Client: The target is an ABM domain-containing protein from Sphingomonadales.

Target sequence: MISTIVRFKLAPGETHEEALEEIKKTIPIYQAAAPALIRKAIHLDAEAGVGRSIYLWADRASAEAFFARASEMIKAKTGHAPDVEYLDCDIVVDNQSGDVIFN

Starting minibinder: STEETIRQIQDILRRVGERYARELERRTAGKGLSPSELHRAEIPSVAAAVIAALDEMEAKGIDFVLH

Backbone model:
């Protein structure tokens, strides 16, 4: 398993509600990424104009393939690489399922 | 609207997913692969199906923002 953290900026003057509307459009993509994408949590700070998403992936290859393509699309549109951090996941404690996963 | 964009993306994902499922069946037909071998071969293909959907979204001018 591997975690990824995406740090992103809101557009100048973009409200929390506007950012949520844009995020909603992407939900089907992340639902379709199952079972490779196990979970995604999206965090907005509209006052600071930033956001952070935390992904949990079943495997590194899936995460790398997704972000390689997504980064190409974002670079082509904005001229900037997205901020993606990869964190190997050694242990998962999931209280909703009651599972403990050792990797 | 947001709802219309979601429907467009869902339609793309459905069509690409169906195409991927047919291609996997074609690639494995007559090979005698076990269920676990098919499952292992699918891991890259699941990522490929999502990536192909992103490609089609780009071609259709449907904006994708990485969050």
């Amino acid at each position: 398993m591997i975690s990824t953290i995406v740090r992103f900026k809101l557009a100048p003057g973009e409200t929390h509600e506007e950012a949520l509307e844009e995020i909603k459009k992407t939900i089907p993509i992340y639902q379709a990424a199952a079972p490779a994408l196990i979970r995604k949590a999206i965090h907005l700070d509209a006052e600071a104009g930033v956001g952070r998403s935390i992904y949990l992936w079943a495997d590194r290859a899936s995460a790398e393939a997704f972000f390689a393509r997504a980064s190409e699309m974002i670079k082509a549109k904005t001229g900037h690489a997205p901020d993606v951090e990869y964190l190997d996941c050694d242990i998962v404690v999931d209280n909703q399922s009651g599972d403990v996963i050792f990797n | 609207s947001t709802e219309e964009t979601i429907r467009q993306i869902q339609d793309i994902l459905r069509r690409v997913g169906e195409r991927y499922a047919r291609e996997l069946e074609r690639r494995t037909a007559g090979k005698g692969l076990s269920p676990s071998e098919l499952h292992r071969a699918e891991i890259p293909s699941v990522a490929a199906a999502v990536i192909a959907a992103l490609d089609e979204m780009e071609a259709k001018g449907i904006d994708f923002v990485l969050h």

Consultant: Every structure and outcome here is a computed prediction, with no measured affinity behind it.

Client: What does changing the binder's lysine 60 to glutamine do?

Consultant: It is predicted to boost binding greatly, so this variant becomes the parent sequence. Neither residue, in helix 2, steadily touches the target. Binder Leu13 gains packing on target Ile29, and Asp63 a backbone hydrogen bond to target Lys25, but other contacts disappear, leaving the cause unclear.

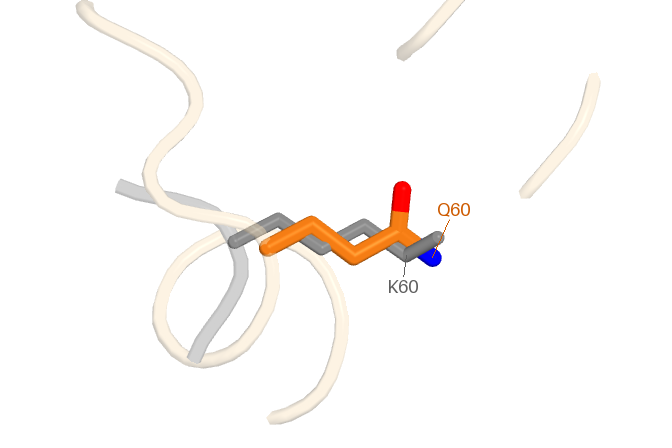
Lysine 60 to glutamine, old side chain gray and new orange, with no target residues (blue in close-ups) near enough to draw. Here and below, any dashes link polar atoms that lie close in one sampled model; the text goes by what most predictions agree on, which may be fewer bonds.

Client: What about valine 46 to asparagine with histidine 67 to phenylalanine?

Consultant: Predicted binding hardly moves, and neither is kept. In helix 2, Asn46 trades packing on target Ala33 and Pro35 for hydrogen bonds to the nearby target backbone. At the binder's tip, Phe67 adds target Thr78 but loses backbone hydrogen bonds to Tyr30 and Tyr55. Gains and losses may cancel.

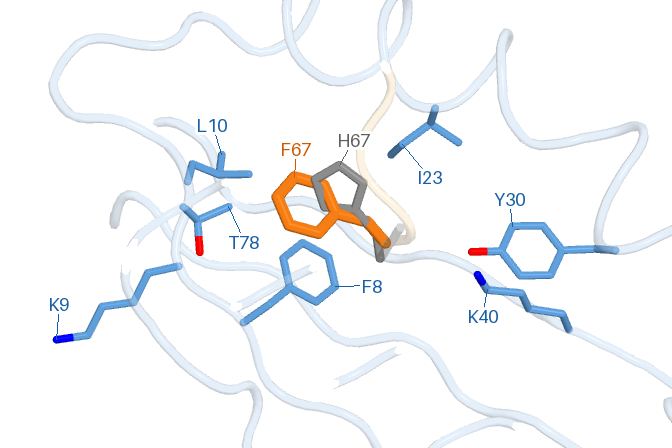
Histidine 67 to phenylalanine, with target Phe8, Ile23, Tyr30, Lys40 and Thr78.

Client: And glutamate 58 to aspartate?

Consultant: No real change is predicted. The shorter helix 2 acid keeps the salt bridge to target Arg69 and adds packing on Met73, so either length seems to serve. Glu58 stays.

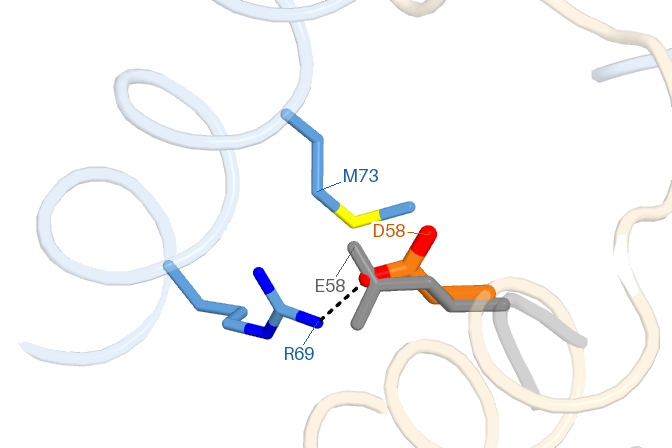
Glutamate 58 to aspartate, with target Arg69 and Met73.

Client: How does alanine 47 to phenylalanine fare?

Consultant: This substitution is predicted to boost binding substantially and joins the parent sequence. From helix 2, alanine touches only target Ser62, whereas the ring also reaches Ala33, Ala36, Trp57 and Phe66, probably filling a largely hydrophobic hollow.

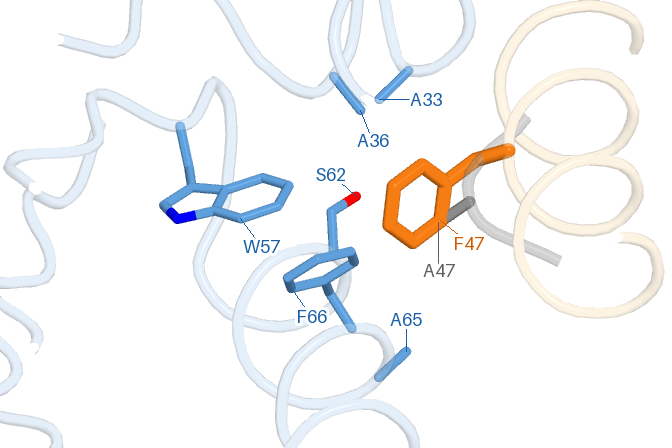
Alanine 47 to phenylalanine, with target Ala33, Ala36, Trp57, Ser62 and Phe66.

Client: Next door, valine 46 to tyrosine?

Consultant: That is predicted to diminish binding, so valine stays. Valine only grazes target Ala32 and Ala34, while tyrosine rests against Ala34 and Pro35. However, binder Ile43 loses target Pro35 and binder Leu13 loses target Ile29, suggesting the bulky ring disturbs its neighbors.

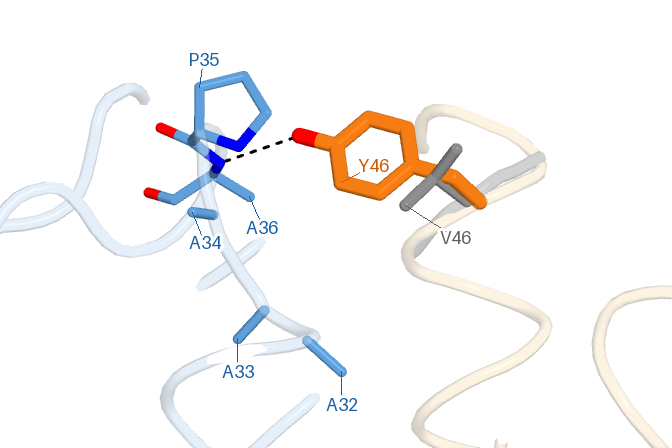
Valine 46 to tyrosine, with target Ala32, Ala34 and Pro35.

Client: Threonine 2 to tyrosine, together with phenylalanine 47 to serine?

Consultant: The pair is predicted to diminish binding sharply and is dropped. In helix 1, Tyr2 spreads across target Glu21, Lys24 and Lys25 but loses threonine's hydrogen bond to Glu21. Small, polar Ser47 gives up the ring's packing, merely brushing target Ala36 and Ser62. Either loss could be responsible.

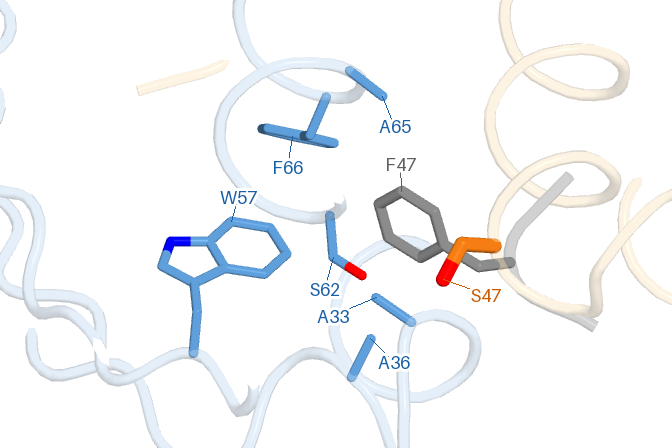
Phenylalanine 47 to serine, with target Ala36, Trp57, Ser62 and Phe66.

Client: Leucine 54 to arginine, plus phenylalanine 64 to tyrosine?

Consultant: Together they are predicted to diminish binding heavily; both are discarded. Arg54, in helix 2, touches more of the target but brings positive charge among Ile29, Phe66 and Met73, beside Arg69. In the tail loop, Tyr64 loses target Met73 and gains a backbone hydrogen bond to Lys77. Binder Glu58 and Asp63 lose their salt bridges to target Arg69 and Lys77. The added charge is a plausible culprit, though untested alone.

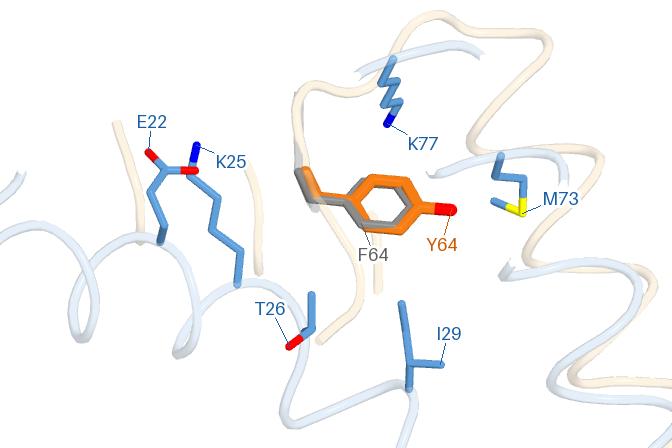
Phenylalanine 64 to tyrosine, with target Lys25, Thr26, Ile29, Met73 and Lys77.

Client: What happens with glutamine 10 to arginine?

Consultant: Binding is predicted to hold level, and glutamine remains. Both residues lie against target Pro28 from helix 1, and the new charge finds no partner.

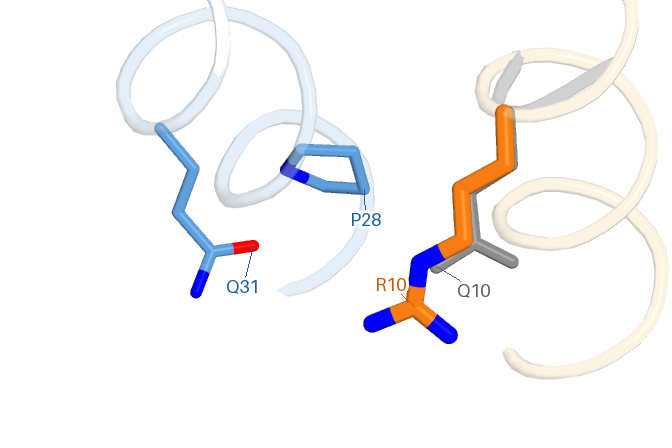
Glutamine 10 to arginine, with target Pro28 and Gln31.

Client: Isoleucine 43 to valine alongside leucine 66 to alanine?

Consultant: This variant is predicted to diminish binding markedly and is set aside. Val43, in helix 2, preserves the contact with target Pro35. In the tail, leucine reaches target Thr26, Ala70 and Ile74, but alanine retains only Ile74. Lost hydrophobic packing there seems likelier to matter, although the substitutions come together.

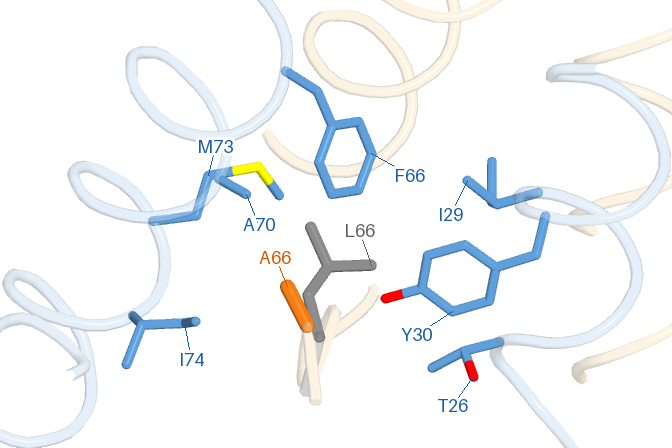
Leucine 66 to alanine, with target Thr26, Ala70 and Ile74.

Client: Histidine 39 to arginine with leucine 54 to methionine?

Consultant: The prediction is essentially unchanged, so neither is adopted. Position 39, in helix 2, has no lasting target contact either way. Met54 keeps leucine's contacts with target Ile29, Arg69 and Met73 and adds Phe66 and Ala70. This patch appears to accept another flexible nonpolar side chain.

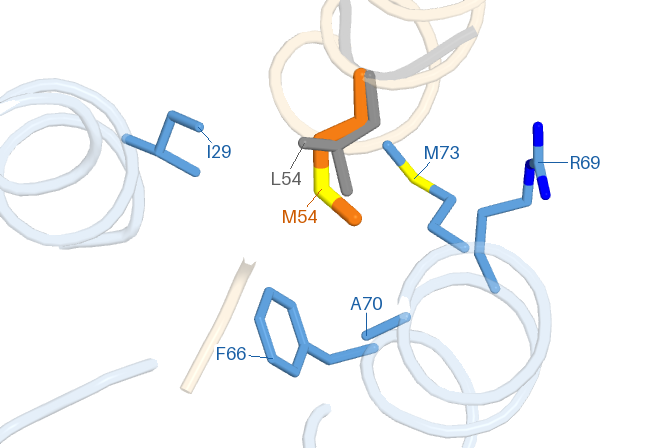
Leucine 54 to methionine, with target Ile29, Phe66, Arg69, Ala70 and Met73.

Client: Valine 65 to isoleucine?

Consultant: Predicted binding is similar, and valine stays. Both tail residues pack against target Lys77 and hydrogen bond to Glu22 through their backbone, which needs no particular side chain.

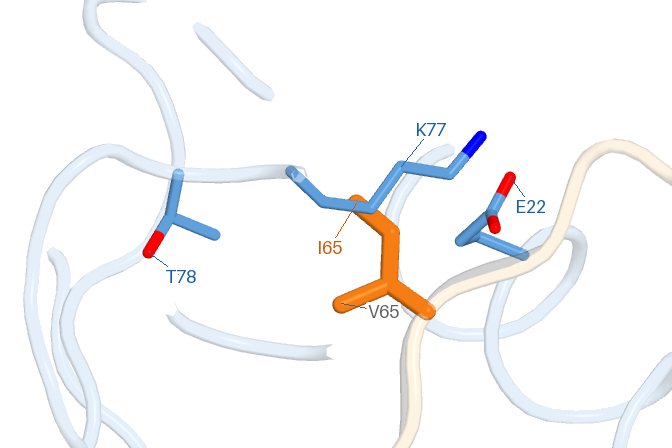
Valine 65 to isoleucine, with target Glu22 and Lys77.

Client: Suppose valine 46 to tyrosine comes with glutamate 58 to glutamine?

Consultant: The combination is predicted to diminish binding steeply and is rejected. Tyr46 packs on target Ala34 and Pro35 and hydrogen bonds to Ala36's backbone, while binder Ile43 again loses Pro35. Neutral Gln58 reduces the salt bridge with target Arg69 to a hydrogen bond. Tyrosine alone costs less, so losing the charge probably adds to the penalty.

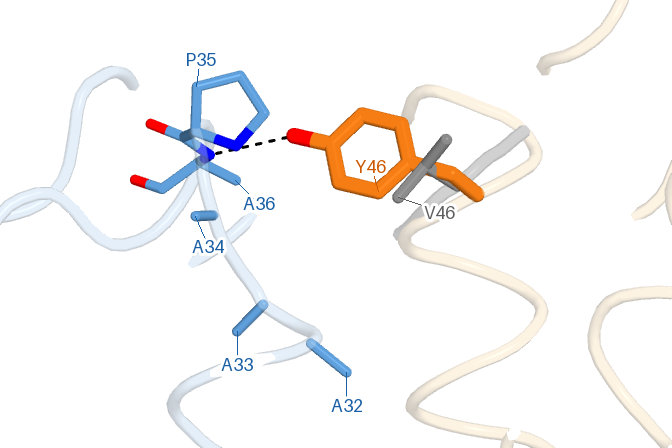
Valine 46 to tyrosine, with target Ala34, Pro35 and Ala36.

Client: And glutamate 42 to arginine?

Consultant: Reversing this charge is predicted to leave binding about the same. Neither helix 2 residue holds a contact with the target, and Glu42 is retained.

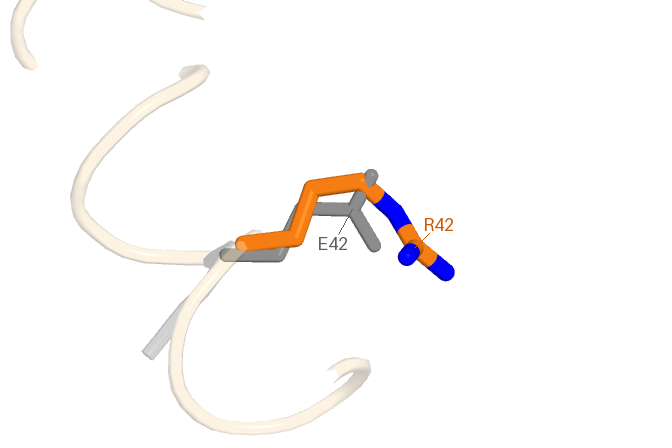
Glutamate 42 to arginine, with no target residue close enough to draw.

Client: Arginine 19 to alanine?

Consultant: The predicted effect is negligible. This helix 1 position does not engage the target with either side chain, so the parent sequence stands.

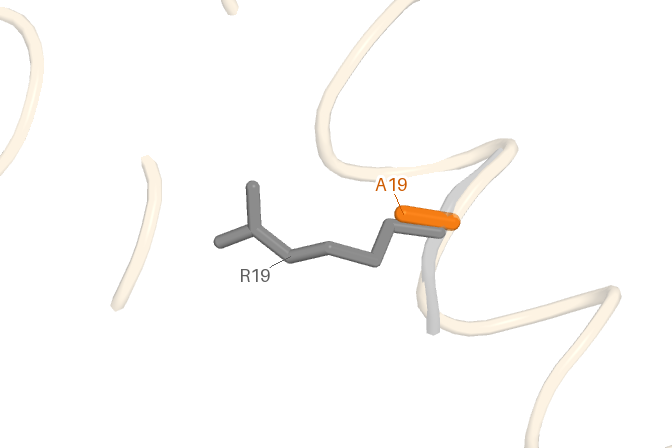
Arginine 19 to alanine, with no target residue near enough to show.

Client: What does leucine 66 to asparagine do?

Consultant: It is predicted to diminish binding severely, so leucine stays. Asparagine hydrogen bonds to target Tyr30 but forfeits packing on Thr26, Ala70 and Ile74, and binder His67 loses target Ile23. Together with the alanine variant, this suggests the site needs nonpolar bulk.

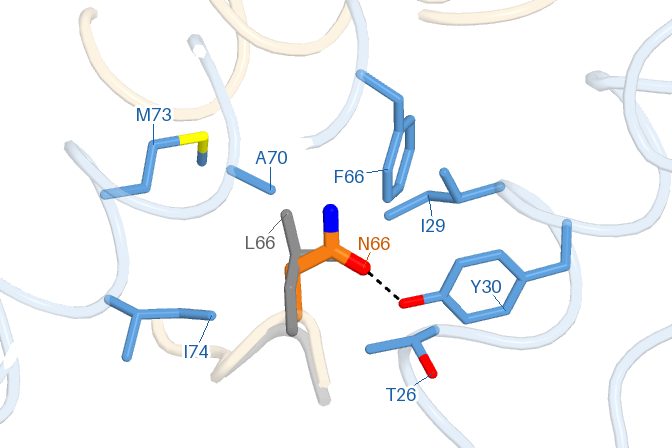
Leucine 66 to asparagine, with target Thr26, Tyr30, Ala70 and Ile74.

Client: Glutamine 10 to methionine?

Consultant: No appreciable shift is predicted, and it is not kept. Methionine lies on target Pro28 as glutamine and arginine do, so this contact seems indifferent to polarity.

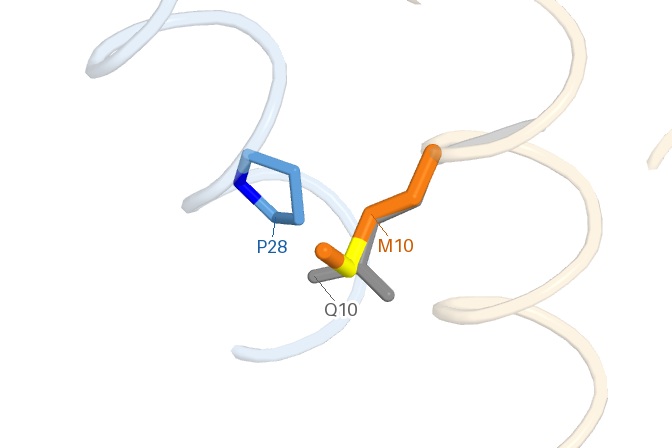
Glutamine 10 to methionine, with target Pro28.

Client: How about valine 65 to methionine?

Consultant: It is predicted to bind about as well as the parent sequence, which stays. Methionine keeps valine's contacts with target Glu22 and Lys77 and extends to Ile74 and Thr78, apparently without benefit.

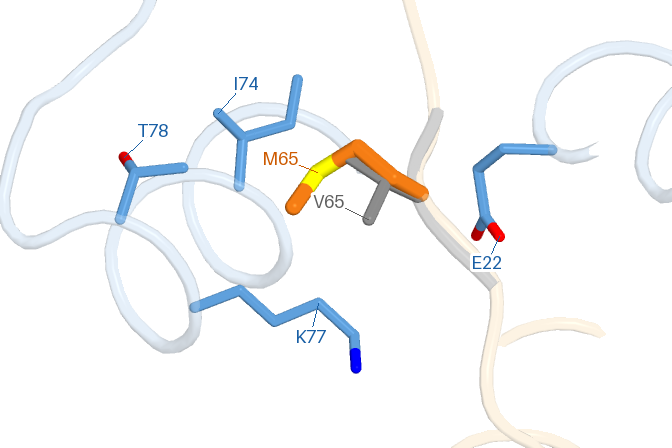
Valine 65 to methionine, with target Glu22, Ile74, Lys77 and Thr78.

Client: Proline 44 to alanine, with phenylalanine 47 to alanine?

Consultant: This pair is predicted to boost binding, and both are kept. Ala47 touches only target Ser62, surrendering the ring's other contacts. Position 44 makes no steady target contact before or after, but binder His39 and Glu42 now meet target Pro35, and binder Ile43 reaches target Ala36. Since proline disrupts helical hydrogen bonding, removing it may let helix 2 settle differently.

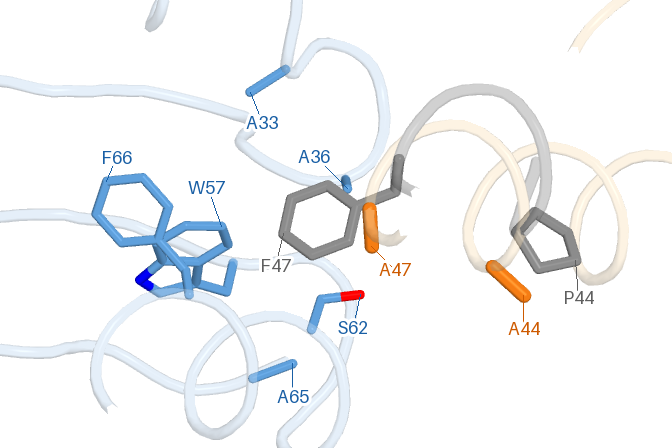
Phenylalanine 47 to alanine and proline 44 to alanine, with target Ala33, Ala36, Trp57, Ser62 and Phe66.

Client: Which design is best overall?

Consultant: That last variant, predicted to bind far better than the start, with a confidently modelled interface. It differs only by lysine 60 to glutamine and proline 44 to alanine. Only Ala44 separates it from the first variant, which points to proline removal as the useful step.

Final sequence: STEETIRQIQDILRRVGERYARELERRTAGKGLSPSELHRAEIASVAAAVIAALDEMEAQGIDFVLH

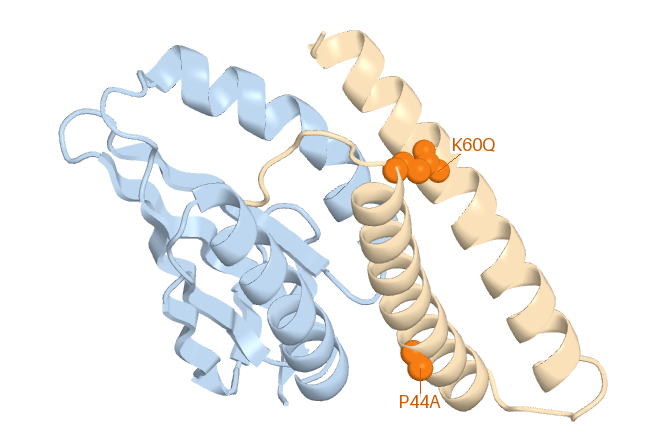
The final complex, target pale blue and binder pale orange, with side chains that differ from the start as orange spheres.

Client: So what does this target want from a binder?

Consultant: The predictions favor nonpolar packing flanked by acids. Binder Leu66 fits against target Thr26, Ala70 and Ile74, and Phe64 and Leu54 cover target Ile29 and Met73, with methionine apparently tolerated at 54. An acid at binder 58 suits target Arg69, while Asp55 and Asp63 pair with target Arg69 and Lys77, though neither is varied here.

They also favor glutamine over lysine at binder 60 and alanine over proline at 44. At 47, phenylalanine beats alanine while Pro44 is present, but it is untested with Ala44. Positions 10, 19, 42 and 65 tolerate the substitutions tried. Avoid tyrosine at 46 and asparagine at 66. On the weaker evidence of paired substitutions, be wary of alanine at 66, serine at 47, arginine at 54 and losing the charge at 58.